Interviewer: What is the target, and where does the binder sit?

Designer: It is an ECF-subfamily RNA polymerase sigma-70 factor from Streptosporangiales, possibly a single domain of it. The site is mostly helical, mixing hydrophobic side chains with arginines. Every structure and effect here is predicted, and none rests on a binding measurement.

Interviewer: The target sequence is: MNDQTGFTGLFEEYYEAVLRYAWRRVGAADASDVAAETFRIAWEKYDQFSRAQPLPWLYTTARHVILNYARSSKRRDSLVTALGEGLLRCAGEGDHAAAVAARHAALAALDDLGEDDRELVLLLAWEGLDLHQAAKVVGCSWAAARMRLHRARKRLRRLLADDDQAGATHRYLEGLT

The starting 75-residue minibinder, our first incumbent, is: MSEKEITLYKFKPIAQLLAFIFPDDPDEDGREENEEISEIAKRYVKKLEEAMDNPAKMAELLKEMLRELKEVKRR

Folding the sequences together gives this model.
Amino acid sequence: MNDQTGFTGLFEEYYEAVLRYAWRRVGAADASDVAAETFRIAWEKYDQFSRAQPLPWLYTTARHVILNYARSSKRRDSLVTALGEGLLRCAGEGDHAAAVAARHAALAALDDLGEDDRELVLLLAWEGLDLHQAAKVVGCSWAAARMRLHRARKRLRRLLADDDQAGATHRYLEGLT
Amino acid sequence: MSEKEITLYKFKPIAQLLAFIFPDDPDEDGREENEEISEIAKRYVKKLEEAMDNPAKMAELLKEMLRELKEVKRR
């Protein structure tokens, strides 16, 4: 009967998780706004969503908020941009460029995936969801999520391995054309 | 949040990603390999937490972690 008590419990239990989810995708400047909007929607729709597993519902909502923000602004959805700019400034110049490049390569490999496949990987690796929960957030079947994840992991491993060899291979191929 | 925590949040997710990407699916071979990858990941997450006020060191730790993971996959 007291809906405010139930919602307050939900907020207290899950606010940090939603904030971290947003921070990892849009960075510190926008994360609080995403979390606030997510819980505003949760308050409006409290009667409609399952209390059995609120976290996947909250992540689905936060993802929707993020995608709407990206669509309404000129900012792109690149993780390299969101997470990388501060590190390049902090690392400075000179000898640290190669170490920053390794981190940049990992983020660039993620950007090479389709948006749904990238989110699937991130939900498992960062948010710690199981595959059924992650499939629900992305909006695909468990079987589809399993296949997409398997292929995405192989592609990411390949991209990271090729990064060490890319310069030498590229120069050789240029010589043949 | 503190500056140190913000810096850690820029590097730790990359280590977590690497630890997720490199294991094979658990349903076949590679159980020992996956355990080795897990131990590498634990070690490097701890090293990153210890270096949280030094972004250049954190970047070097990620490069070292990637190198070790690639070596496990080559064997």
């Amino acid at each position: 009967m007291n809906d405010q008590t139930g919602f307050t419990g939900l907020f207290e239990e899950y606010y940090e998780a939603v904030l971290r989810y947003a921070w990892r995708r849009v960075g510190a400047a926008d994360a609080s706004d995403v979390a606030a909007e997510t819980f505003r929607i949760a308050w409006e729709k409290y009667d409609q969503f399952s209390r059995a597993q609120p976290l996947p519902w909250l992540y689905t909502t936060a993802r929707h908020v993020i995608l709407n923000y990206a669509r309404s602004s000129k900012r792109r959805d690149s993780l390299v941009t969101a997470l990388g700019e501060g590190l390049l400034r902090c690392a400075g110049e000179g000898d640290h460029a190669a170490a920053v490049a390794a981190r940049h390569a990992a983020l660039a490999a993620l950007d090479d995936l389709g948006e749904d496949d990238r989110e699937l990987v991130l939900l498992l690796a960062w948010e710690g969801l199981d595959l059924h929960q992650a499939a629900k957030v992305v909006g695909c079947s468990w079987a589809a999520a399993r296949m997409r994840l398997h292929r995405a992991r192989k592609r990411l491993r390949r991209l990271l391995a090729d990064d060490d060899q890319a310069g030498a291979t590229h120069r050789y191929l240029e010589g043949l054309t | 949040m503190s500056e140190k925590e913000i810096t850690l949040y820029k590097f730790k997710p990359i280590a977590q990603l690497l630890a997720f990407i490199f294991p094979d699916d658990p349903d076949e071979d590679g159980r020992e390999e996956n355990e080795e990858i897990s131990e590498i990941a634990k070690r490097y997450v701890k090293k990153l937490e210890e270096a949280m006020d030094n972004p250049a060191k954190m970047a070097e730790l990620l490069k070292e972690m990637l190198r070790e993971l690639k070596e496990v996959k080559r064997r």

Would F to G at position 20 be a step backward for this binder?

Designer: Yes, predicted binding worsens greatly. In the binder's first helix, F20 lies against the target's V121, L124, A125, L149 and R153, with a backbone hydrogen bond to R153. With glycine, no reliable bound arrangement emerges. Removing the ring probably empties a largely hydrophobic pocket, and glycine may also loosen the helix.

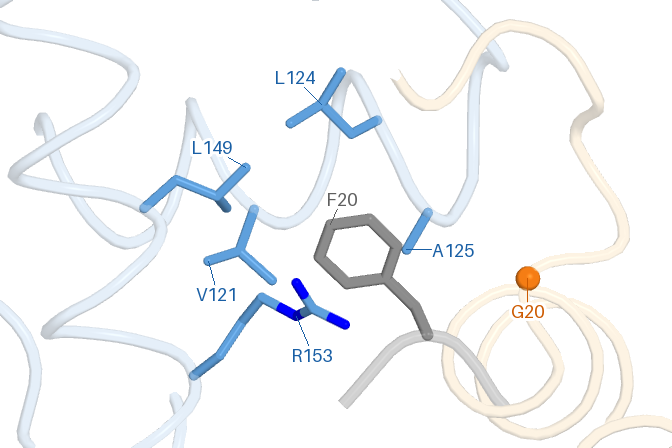
F to G at position 20 is overlaid on the earlier pose, with the old side chain gray, the new residue orange, and target V121, L124, A125, L149 and R153 blue. Throughout, dashed lines are the polar contacts of just the one model drawn; some don't hold up in repeat predictions, and the text doesn't count them.

Interviewer: How does P to K at position 13 affect affinity?

Designer: Predicted affinity increases, making this the incumbent. Lysine keeps proline's packing and backbone hydrogen bond with target W126 and adds packing against target R24, despite their like charges. Binder I6 gains target W23, and binder Y9 trades target R20 for packing and a hydrogen bond with R24, while binder K10 loses its backbone bond to target R103. Relieving the first helix of a proline may help it settle.

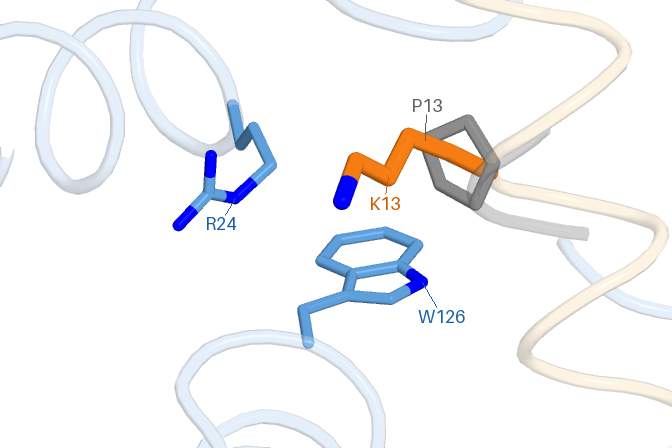
P to K at position 13 is shown with target R24 and W126.

Interviewer: Does I to Q at position 21 sacrifice binding strength?

Designer: Yes, a great deal of predicted strength is lost. Late in the first helix, I21 touches target L156, R157 and L160 and makes a backbone hydrogen bond to R157. The glutamine design cannot be placed with confidence, probably because a polar amide suits those leucines poorly.

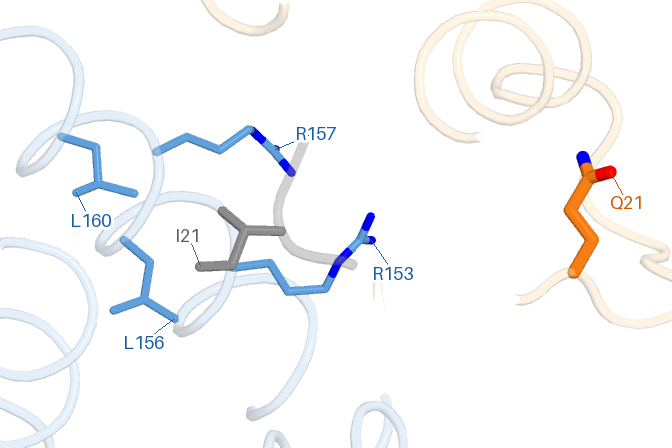
I to Q at position 21 is overlaid on the earlier pose beside target L156, R157 and L160.

Interviewer: Does I to D at position 21 improve binding?

Designer: No, it makes modelled binding far worse, again with no dependable placement. Aspartate might seem a partner for target R157, but burying a charge where isoleucine meets leucines is likely too costly.

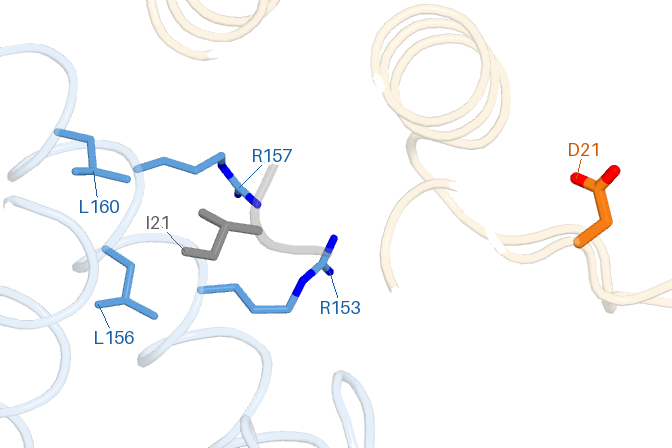
I to D at position 21 is overlaid on the earlier pose beside target L156, R157 and L160.

Interviewer: Judge L to F at position 17: does binding drop?

Designer: No, it is predicted to hold steady, so leucine stays. This first-helix position exchanges target L110 for V121 and L156. The binder shifts, and its K10, I14 and I21 lose packing against target L83, L107 and R157, respectively. The larger ring's gains may simply cancel those losses.

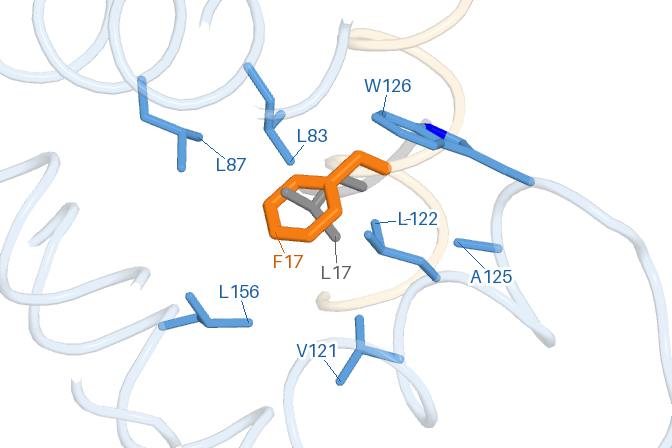
L to F at position 17 appears with target residues including V121 and L156.

Interviewer: Is E to M at position 28 likely to be harmful?

Designer: No, it is predicted to be neutral and is not kept. In the binder's loop, glutamate forms a salt bridge with target R153, whereas methionine rests against target R146. That looks like an even trade of charge pairing for packing.

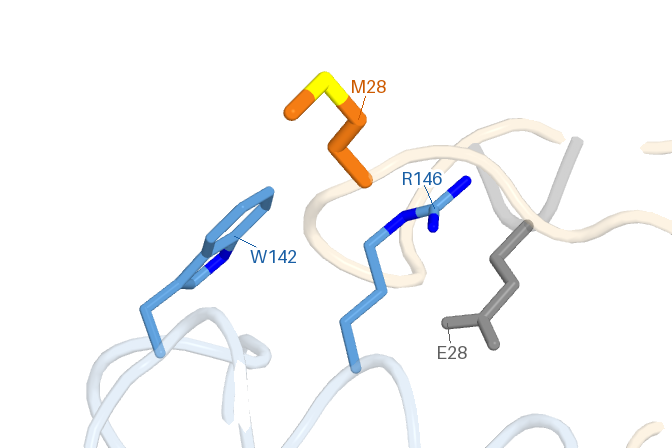
E to M at position 28 appears with target W142 and R146, the old binder overlaid on the new pose.

Interviewer: Would F to K at position 20, with K to L at position 70, be a step backward?

Designer: Yes, computed binding worsens sharply. K20 keeps target L124, A125 and the backbone bond to R153, but loses the ring's other packing. In the third helix, L70 touches target A161 and D164, giving up a salt bridge to D164 and a hydrogen bond to L160's backbone. The binder shifts, losing packing from Y9 to target R24 and from I21 to target R157. A charge in the hydrophobic pocket is a plausible cause, though neither substitution is isolated.

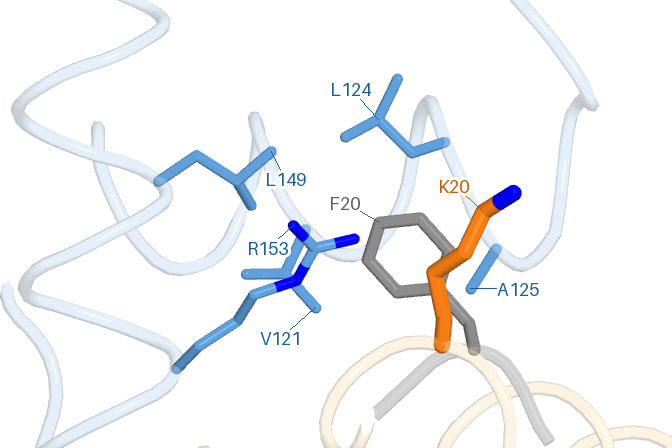
F to K at position 20 is shown with target V121, L124, A125, L149 and R153.

Interviewer: Evaluate the effect of I to V at position 21 on affinity.

Designer: No discernible effect is predicted, and isoleucine stays. Valine no longer reaches target L160 but keeps L156, R157 and the backbone bond. Set beside glutamine and aspartate, it suggests that hydrophobic character matters more here than exact size.

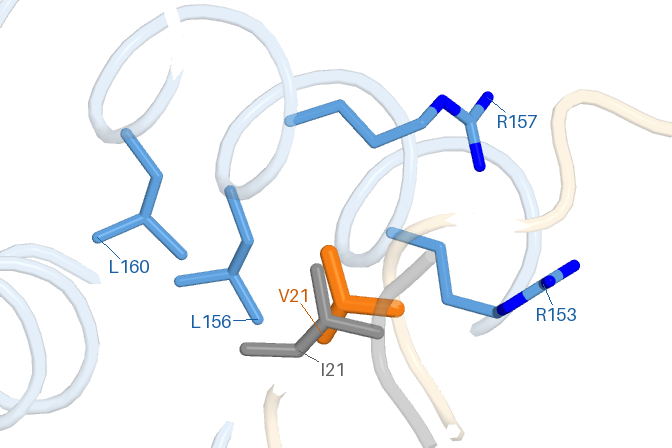
I to V at position 21 is shown with target L156, R157 and L160.

Interviewer: Does T to Y at position 7, with D to H at position 25, sacrifice strength?

Designer: No, predicted strength is preserved, and the incumbent stands. In the first helix, tyrosine reaches target C90, where threonine has no lasting contact. In the loop, aspartate only grazes target H150, R153 and R157, and histidine finds no stable partner.

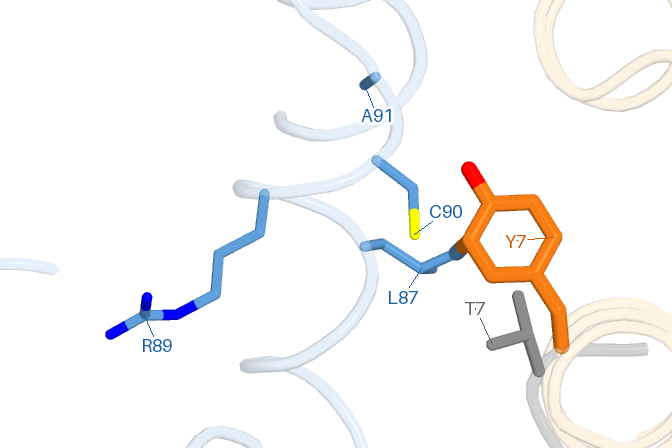
T to Y at position 7 appears with target L87, R89, C90 and A91.

Interviewer: Does K to A at position 10 improve binding?

Designer: No, the prediction is roughly neutral, so lysine remains. This first-helix position swaps target L83 for L87, and binder E28 gains a backbone hydrogen bond to target R146. Lysine's length and charge seem dispensable.

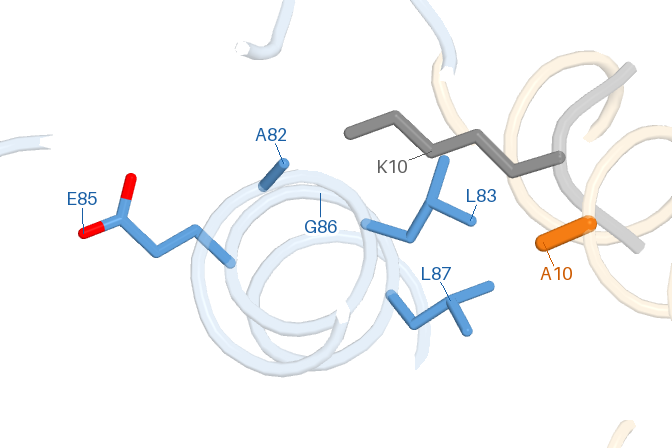
K to A at position 10 appears with target residues including L83 and L87.

Interviewer: Judge T to I at position 7, with R to E at position 31: does binding drop?

Designer: No, predicted binding climbs, and both enter the incumbent. Unlike threonine, I7 nestles against target L87 and C90, and binder K10 also gains L87. Position 31, in the second helix, has no consistent target contact either way. The added hydrophobic packing may help, as may more negative charge facing an arginine-rich target, but the credit cannot be divided.

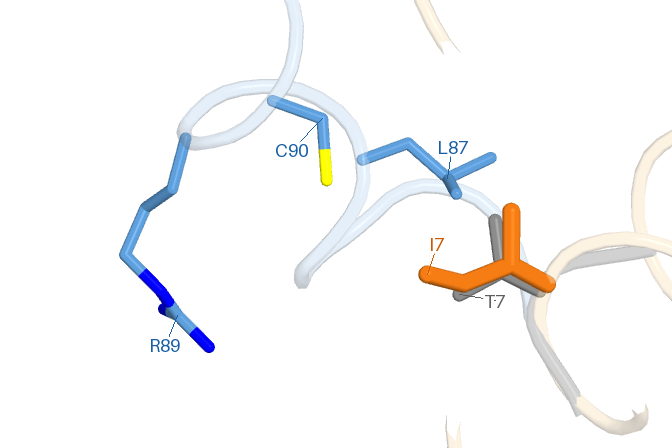
T to I at position 7 is shown with target L87, R89 and C90.

Interviewer: Is F to Y at position 22 likely to be harmful?

Designer: Yes, it is expected to weaken binding. Either ring, at the first helix's end, lies against target R157 and L160, but binder D25 loses the hydrogen bond and packing it now has with target H150. The added hydroxyl may disturb the adjoining loop, though the ring's own contacts offer no explanation.

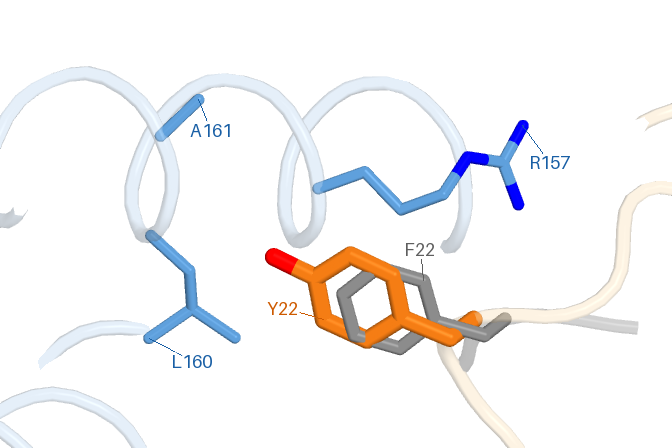
F to Y at position 22 is shown with target R157, L160 and A161.

Interviewer: Would K to R at position 10 be a step backward?

Designer: No, the prediction is more like standing still, and lysine stays. Arginine keeps target L83 and L87 but loses W23 and a hydrogen bond to E85's backbone. Binder D25 and P55 also lose packing against target H150 and C90, apparently at little cost.

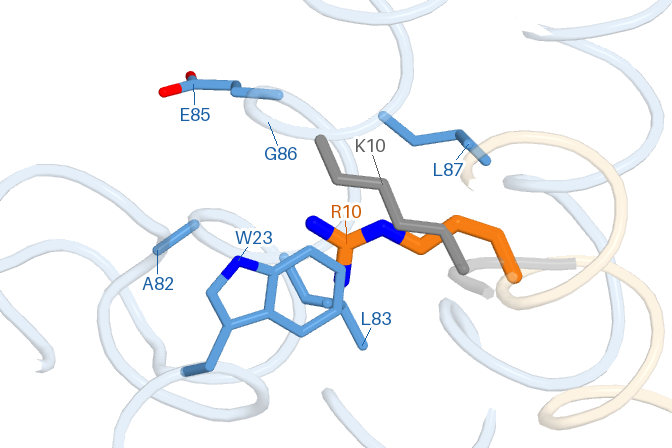
K to R at position 10 appears with target W23, L83, E85 and L87.

Interviewer: What does P to D at position 26 do to affinity?

Designer: Computed affinity is essentially unchanged, so proline remains. This loop position exchanges packing against target L149 for a hydrogen bond to target H150, perhaps of similar worth.

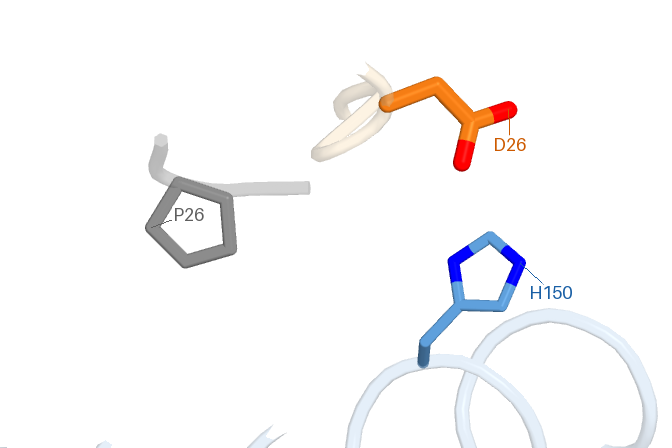
P to D at position 26 appears with target H150, the old binder overlaid on the new pose.

Interviewer: Does P to K at position 23 sacrifice strength?

Designer: No, predicted strength improves, and this design becomes the incumbent. Both residues make backbone hydrogen bonds to target R153 and R157, so the contacts do not explain the gain. Possibly the start of the loop sits more comfortably without proline's rigid ring.

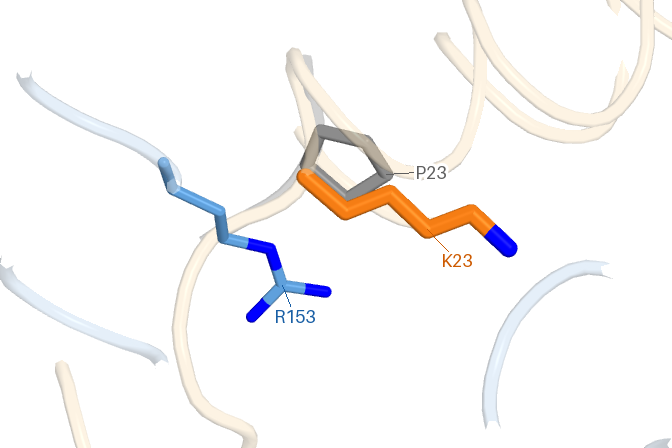
P to K at position 23 is shown with target R153.

Interviewer: Does K to R at position 10, with F to Y at position 22, improve binding?

Designer: No, it is modelled as roughly neutral, and neither is kept. R10 again loses target W23 while holding L83 and L87, and Y22 retains target R157 and L160. Binder I14 and L18 gain target H104, and binder D27 gains packing against target R146. Tyrosine's earlier penalty may therefore depend on context, since positions 10 and 23 both differ here.

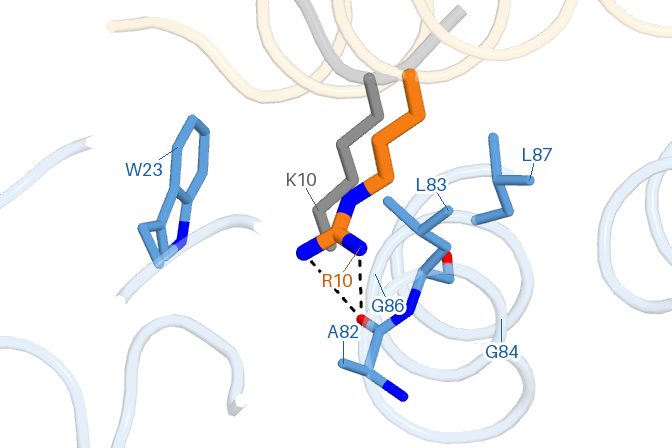
K to R at position 10 is shown with target W23, L83 and L87.

Interviewer: Which design is best overall?

Designer: The one with T to I at position 7, P to K at positions 13 and 23, and R to E at position 31. It is predicted to bind far better than the start, with a confidently modelled interface. Its sequence is: MSEKEIILYKFKKIAQLLAFIFKDDPDEDGEEENEEISEIAKRYVKKLEEAMDNPAKMAELLKEMLRELKEVKRR

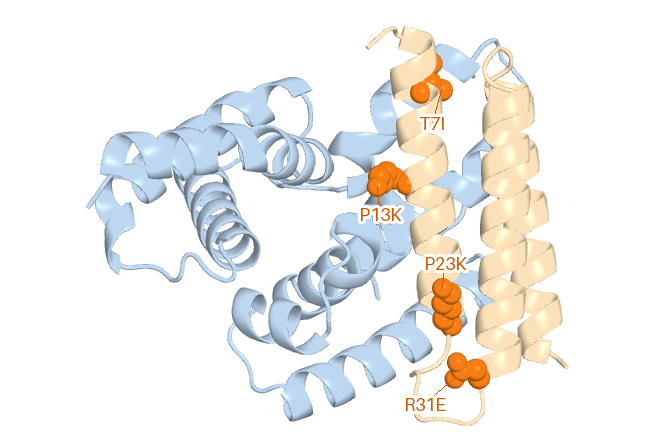
The whole final complex shows the target in pale blue, the binder in pale orange, and side chains that differ from the start as orange spheres.

Interviewer: What does this target want from a binder?

Designer: The predictions favor a first helix with a hydrophobic face. It needs a bulky nonpolar side chain like F20 against target V121, L124, A125 and L149, and isoleucine or valine at position 21 against target L156. Leucine or phenylalanine serves at 17, and phenylalanine is the safer choice at 22. Lysine is favored over proline at 13 and 23, with backbone bonds to the target preserved, and I7 is favored together with E31.

Binder D25 and D27 pair with target R153 and R146, while binder positions 10, 26 and 28 tolerate the substitutions tried. Above all, the predictions argue against removing the ring at 20 or putting a polar or charged side chain at 21.